# Variants of a nanobody designed against SdhE

The target is the FAD assembly factor SdhE from Psychrobacter arcticus.

Target sequence: MTINNQPEPTNEQRRIIYQARRGLKELDFYFEPYIKELYLTAEAAEQESFAQMLTHEDPDLLDYFTNQSRPEDDAMWALVNKIKTWRHSKSLS

Starting nanobody (numbered sequentially along the chain): QLQLVESGGGLVQAGGSMRLSCAASRNFRRAVFGWHRQAPGKQRELVAKILQKSTAAADSVKGRFTISRDNTKNTVYLQMNSLKVEDTAVYYCAAFLDAGEKLYWGQGTQVTVSS

Backbone model:
Amino acid sequence: MTINNQPEPTNEQRRIIYQARRGLKELDFYFEPYIKELYLTAEAAEQESFAQMLTHEDPDLLDYFTNQSRPEDDAMWALVNKIKTWRHSKSLS
Amino acid sequence: QLQLVESGGGLVQAGGSMRLSCAASRNFRRAVFGWHRQAPGKQRELVAKILQKSTAAADSVKGRFTISRDNTKNTVYLQMNSLKVEDTAVYYCAAFLDAGEKLYWGQGTQVTVSS
Repeated sequence: MTINNQPEPTNEQRRIIYQARRGLKELDFYFEPYIKELYLTAEAAEQESFAQMLTHEDPDLLDYFTNQSRPEDDAMWALVNKIKTWRHSKSLS
Repeated sequence: QLQLVESGGGLVQAGGSMRLSCAASRNFRRAVFGWHRQAPGKQRELVAKILQKSTAAADSVKGRFTISRDNTKNTVYLQMNSLKVEDTAVYYCAAFLDAGEKLYWGQGTQVTVSS
């Protein structure tokens, strides 16, 4: 699997990408690399977990990304950490 | 300590293919592995990176280079196809571990693409 052949997004995927742009600098800092580089080629279960994550309110999301709390769902917590790691790896290259 | 050892570089004709390997001394499930390159007189640039099954590649190599990993061998690969003279560079394997924000580099392997 390679990102070099990214699929055209469906209308639902375009809606999710739009929803990920929260307008809060700290959240956009994490979400922007993910939506640009990983979301469209992620497995369906991961895409669904991301969509569910975006239904959470911005203060809760901020708490997840600053390690103040975690979501109850383990898969969603793993996705938070994947998004964080992906973003942080850009700043060190 | 994480050690990275690149192999597979060498001389290849333009239009050819080559696969680089990066053996990691241990497996880090949450690590981001990547390939960077530095051409003569240029800054080191990211070529491709992988986290678990998710990958990204630089626009300059999209469609030609594929990063992959084999967790059973603790090895990351860069499959390079349709090579161009412009791909000539020292290629470095890197690993980023978010815990402690540590970045590890291999010593590099030379890839030379002749016309």

All structures and effects described here are computed predictions, not measurements.

## Phe96Leu

The Phe96Leu variant is predicted to bind far less strongly than the starting design, which remains the reference. In the binder's CDR3, Phe96 rests against His88, Ser89 and Leu92 of a target helix. The variant yields no reliable model of the complex, suggesting that the smaller, branched leucine cannot replace the broad aromatic ring.

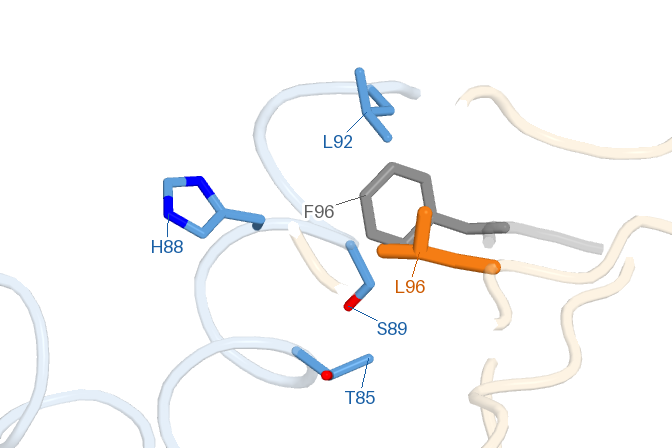
Phe96Leu, with the old side chain in gray, the new one in orange, and target Thr85, His88, Ser89 and Leu92 in blue. Here and below, any dashes link polar atoms that lie close in one sampled model; the text goes by what most predictions agree on, which may be fewer bonds.

## Leu103Val

In the presence of Leu103Val, modelled binding is enhanced, and the variant becomes the reference. Either side chain at this CDR3 position contacts target Leu92, but with valine, binder His36 in the framework gains a hydrogen bond to that residue's backbone. The shorter side chain may let the helix settle more favorably against the nanobody.

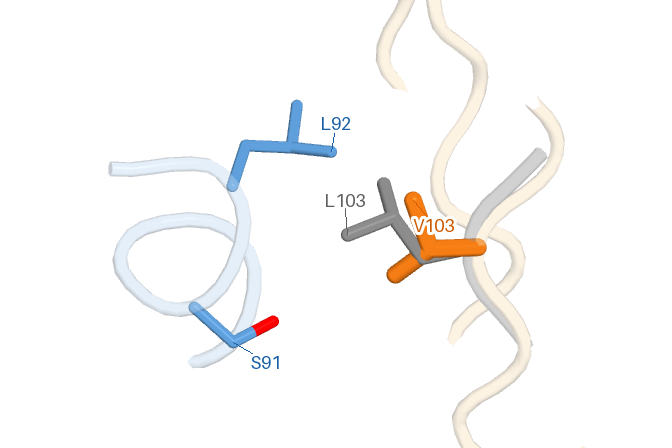
Leu103Val beside target Ser91 and Leu92.

## Phe96Leu in the Val103 background

The sequence containing Phe96Leu is predicted to bind far more loosely than the new reference. The ring that met target His88, Ser89 and Leu92 is removed, and again the binder cannot be placed reliably. Binder Val103 evidently does not compensate, so Phe96 stays.

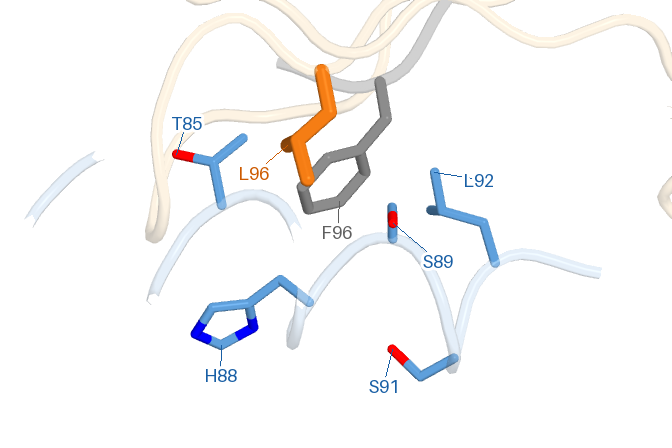
Phe96Leu with target Thr85, His88, Ser89, Ser91 and Leu92.

## Phe33Tyr and Ala56Leu

The computed outcome of Phe33Tyr with Ala56Leu is improved engagement, and both mutations enter the reference. In CDR2, Ala56 contacts target Trp86, whereas leucine also reaches target Glu37. In CDR1, Phe33 has no persistent contact, and tyrosine only grazes target Leu92. Fuller nonpolar packing beside the tryptophan is a plausible cause, although the two mutations are not assessed separately.

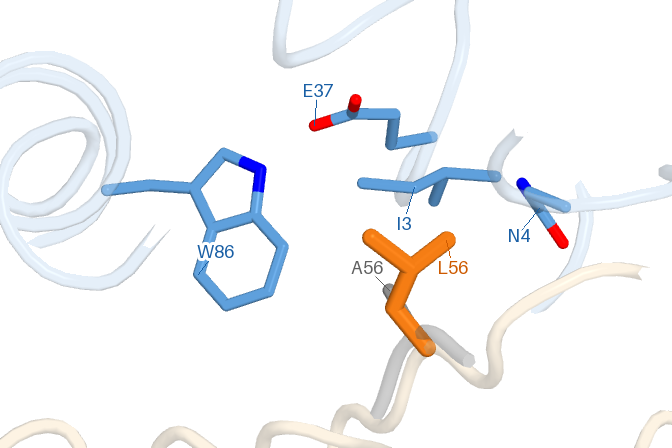
Ala56Leu among target Ile3, Asn4, Glu37 and Trp86.

## Val32Met

The Val32Met variant is expected to bind much less strongly than the reference and is not retained. Val32, in CDR1, sits against target Trp86, Ser89 and Leu92. With methionine, no dependable binding arrangement emerges, perhaps because the longer side chain does not fit so close to the helix.

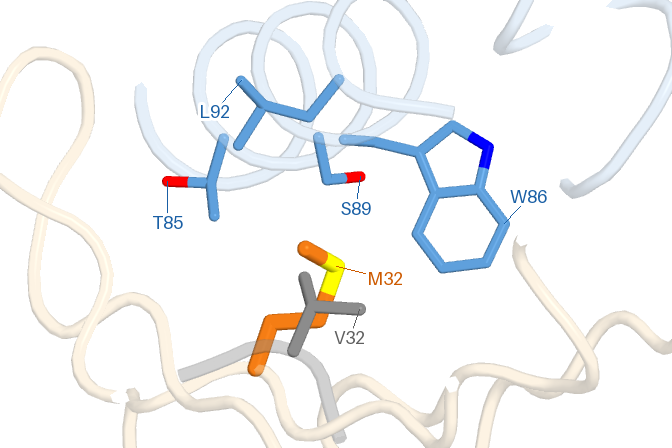
Val32Met facing target Thr85, Trp86, Ser89 and Leu92.

## Gln52Asp and Leu56Asp

With Gln52Asp and Leu56Asp in CDR2, predicted binding is diminished, and the reference stands. Binder residue 52 makes only marginal contact with target Lys82 in either form. Asp56 still meets target Trp86 and adds target Met1 and Ile3, but it brings a negative charge near target Glu37, where leucine had packed. Among other changes, binder Val32 loses target Trp86, and binder Lys49 approaches the similarly charged target Lys90. Repulsion may contribute to the decline.

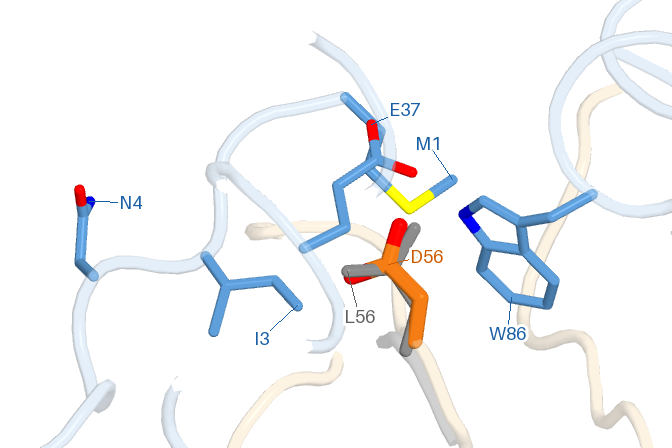
Leu56Asp with target Met1, Ile3, Asn4, Glu37 and Trp86.

## Ala99Asn

The sequence containing Ala99Asn is modelled as binding about as tightly as the reference, which is kept. Ala99 in CDR3 touches target His88, while asparagine finds no lasting partner. Binder His36 also trades packing against target Leu92 for target Ser93. The alanine contact therefore seems dispensable.

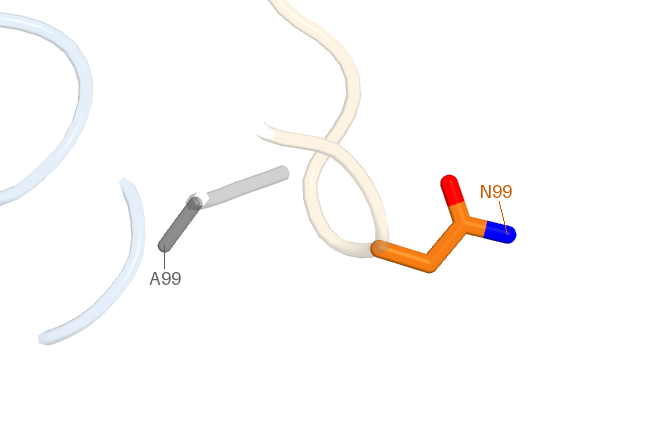
Ala99Asn, with the previous binder superimposed on the new pose and no target residue near enough to draw.

## Ala58Thr and Phe96Tyr

The predicted result of Ala58Thr with Phe96Tyr is weaker engagement, and neither is carried forward. Binder position 58, in CDR2, gives up a faint contact with target Met1. Binder Tyr96 keeps target Ser89 and Leu92 but lacks the contacts that phenylalanine makes with target Thr85 and His88. The nanobody shifts, and its Arg30 gains a hydrogen bond to target Asn81. The added hydroxyl may unseat the ring, though the paired mutations leave the cause uncertain.

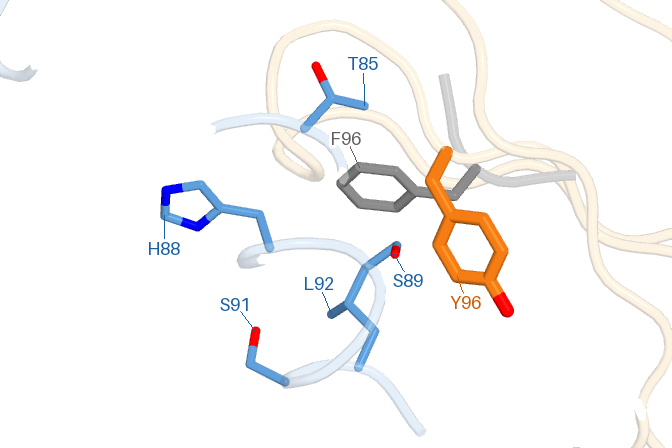
Phe96Tyr alongside target Thr85, His88, Ser89, Ser91 and Leu92.

## Ser54Gln

The Ser54Gln variant is computed to bind about as strongly as the reference and does not replace it. Ser54 in CDR2 contacts target Leu38 and hydrogen-bonds to target Lys82. Glutamine preserves these interactions, reaches target Ala42, and adds hydrogen bonds to the target's Thr41 and Leu38 backbone. However, the binder moves, and its His36 and Leu51 no longer pack against target Leu92 and Thr85, respectively. Gains and losses may cancel.

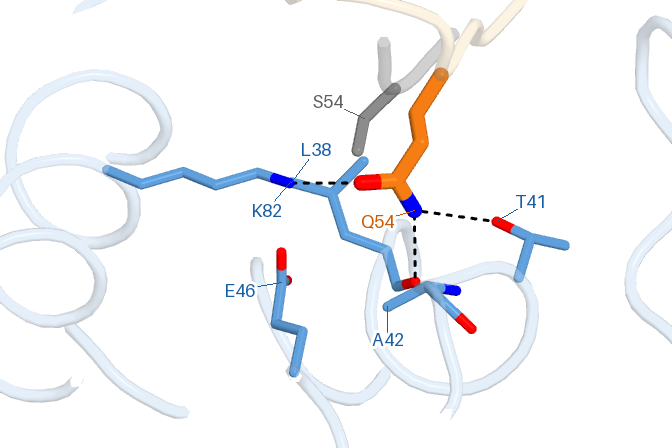
Ser54Gln near target Leu38, Thr41, Ala42, Glu46 and Lys82.

## Leu56Val

In the presence of Leu56Val, predicted binding is essentially unaffected, and the reference keeps leucine. Valine maintains the contacts with target Glu37 and Trp86, although binder Val32 loses touch with that tryptophan. This CDR2 site appears to accept either branched, nonpolar side chain.

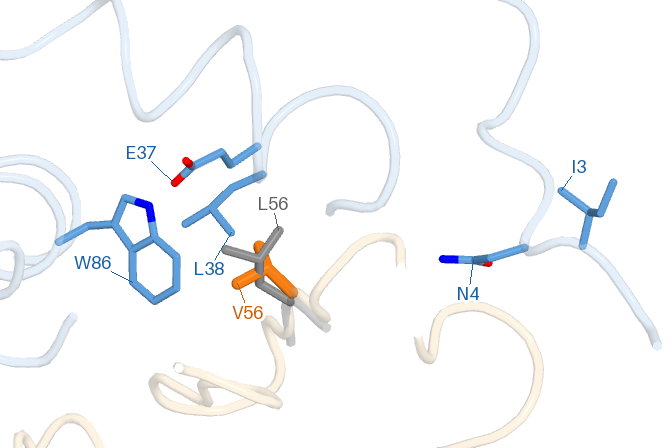
Leu56Val among target Ile3, Asn4, Glu37, Leu38 and Trp86.

## Gln52Asp and Ala57Tyr

The sequence containing Gln52Asp and Ala57Tyr is predicted to bind more tightly, and both CDR2 mutations join the reference. Binder Asp52, like the glutamine, only brushes target Lys82. Binder Ala57 has no consistent contact, whereas tyrosine lightly touches target Ile3 and Asn4. Binder Val32 meanwhile loses target Trp86. These contacts do not readily explain the improvement, and neither mutation can be credited alone.

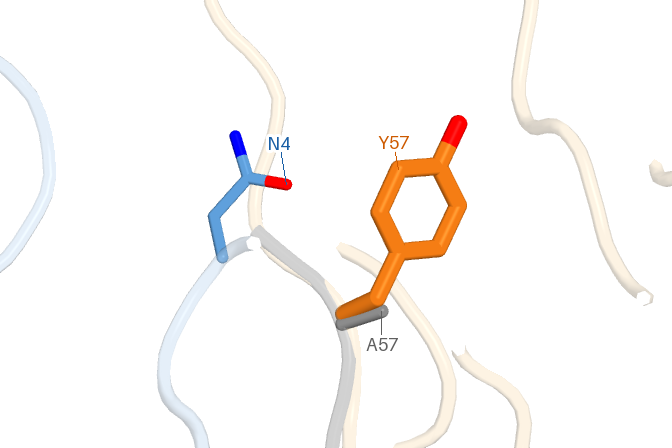
Ala57Tyr beside target Asn4.

## Ala58Met and Ala94Tyr

The modelled outcome of Ala58Met with Ala94Tyr is little change in engagement, so the reference is unaltered. Ala58 in CDR2 skims target Met1 and Thr2, and Ala94 in CDR3 skims target Leu92, but neither larger replacement holds a contact. As the nanobody repositions, its Asp52 forms a salt bridge with target Lys82 and its His36 lets go of target Leu92, possibly an even exchange.

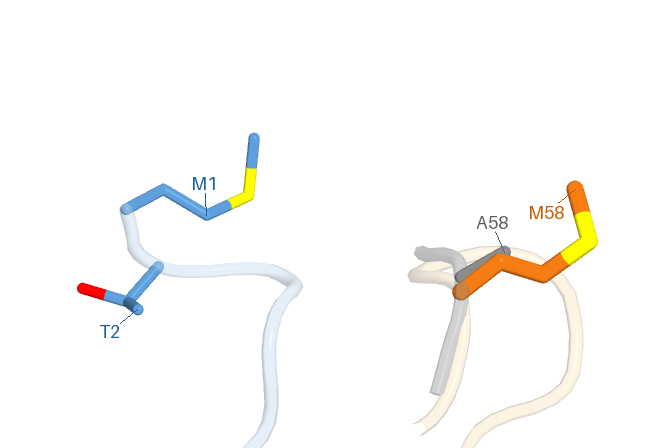
Ala58Met with target Met1 and Thr2.

## Leu56Asp

The Leu56Asp variant is predicted to bind far less strongly than the reference and is discarded. Binder Leu56 lies against target Ile3, Glu37 and Trp86. Aspartate retains only the tryptophan packing and places its carboxylate near that of the glutamate. The salt bridge between binder Lys53 and target Glu43 also disappears. Since valine was tolerated here, charge repulsion and the cost of burying an acid are likelier causes than reduced size.

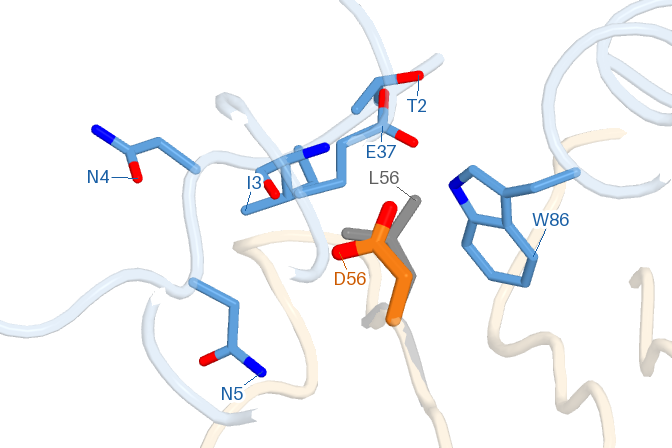
Leu56Asp with target Thr2, Ile3, Asn4, Asn5, Glu37 and Trp86.

## Leu56Asp and Phe96Leu

With both Leu56Asp and Phe96Leu, computed binding is greatly diminished, and the reference stands. The original side chains cover target Ile3, Glu37 and Trp86 from CDR2, and target His88, Ser89 and Leu92 from CDR3. The variant's position on the target is too uncertain to assign contacts, consistent with the large penalty for each mutation alone.

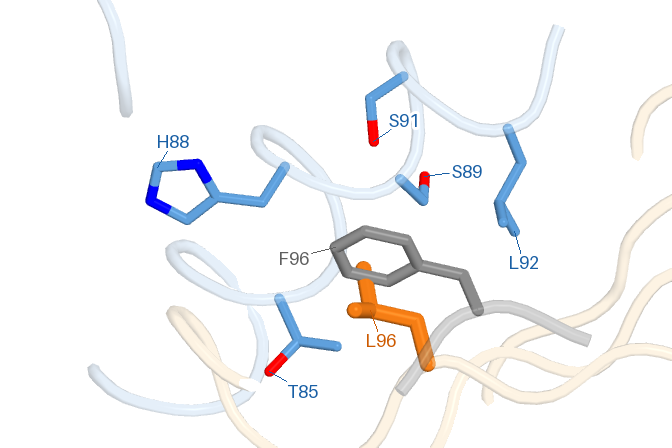
Phe96Leu in the double variant, with target Thr85, His88, Ser89, Ser91 and Leu92.

## Leu51Gln

The sequence containing Leu51Gln is expected to bind much more loosely and is set aside. Leu51 in CDR2 nestles against target Lys82, Thr85 and Trp86. Glutamine keeps contact with the lysine and tryptophan and hydrogen-bonds to the lysine backbone, but both it and binder Asp98 lose target Thr85. A polar amide probably suits this closely packed site poorly, and a new salt bridge from binder Asp52 to target Lys82 does not make up the difference.

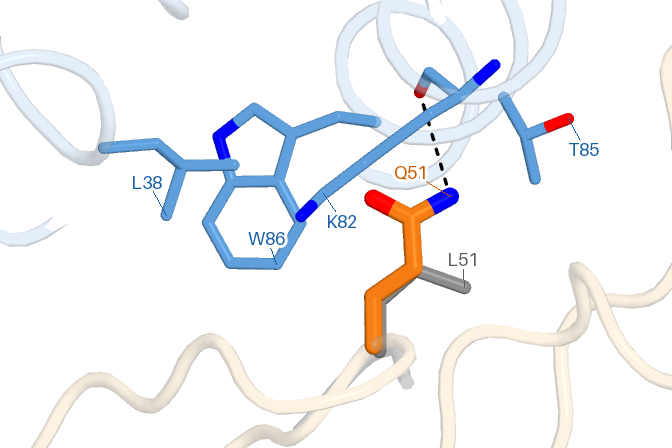
Leu51Gln facing target Leu38, Lys82, Thr85 and Trp86.

## Leu51Ile

The predicted effect of Leu51Ile on engagement is an improvement, and the variant becomes the reference. Isoleucine contacts target Lys82, Thr85 and Trp86, as leucine does. Binder Val32 gains packing against target Thr85 and Trp86, and binder Asp52 against target Lys82, while binder Asp98 loses its hydrogen bond to target Thr85. Branching nearer the backbone may improve the local fit while keeping the site nonpolar.

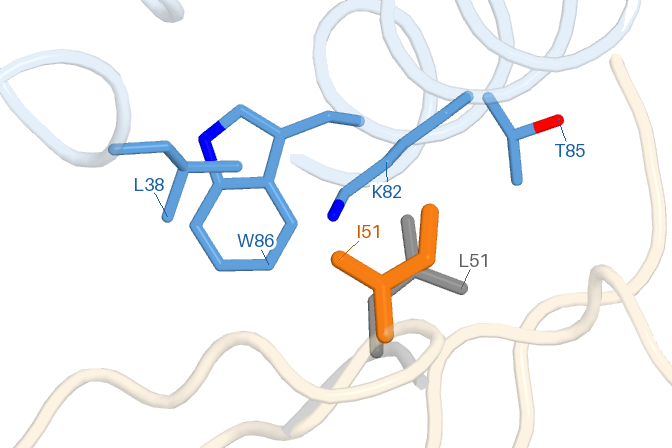
Leu51Ile facing target Leu38, Lys82, Thr85 and Trp86.

## Final design and interface preferences

The best design carries Phe33Tyr, Leu51Ile, Gln52Asp, Ala56Leu, Ala57Tyr and Leu103Val, and is predicted to bind far better than the starting nanobody.

Final sequence: QLQLVESGGGLVQAGGSMRLSCAASRNFRRAVYGWHRQAPGKQRELVAKIIDKSTLYADSVKGRFTISRDNTKNTVYLQMNSLKVEDTAVYYCAAFLDAGEKVYWGQGTQVTVSS

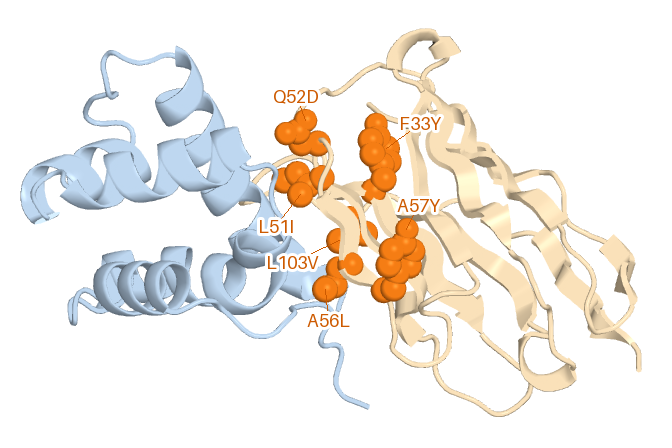
The final complex, with the target in pale blue, the binder in pale orange, and side chains that differ from the start as orange spheres.

The predictions favor a closely fitted, nonpolar surface against the target helix bearing Lys82, Thr85, Trp86, His88, Ser89 and Leu92. On the binder, this means phenylalanine at 96, compact valines at 32 and 103, isoleucine at 51, and leucine or valine at 56. Polar contacts surround this core, with binder His36, Lys49 and Ser54 hydrogen-bonding to the target's Leu92 backbone, Ser89 and Lys82, respectively. Binder Asp52 and Lys53 form salt bridges with target Lys82 and Glu43. The binder's Tyr33, Asp52 and Tyr57 are supported only as parts of paired mutations.

The models most strongly disfavor leucine at binder position 96, methionine at 32, glutamine at 51, and aspartate at 56 beside target Glu37. Tyrosine at 96 is also suspect, though it appears only in a pair. Extra hydrogen bonds, such as those from binder Gln54, do not in themselves ensure stronger predicted binding.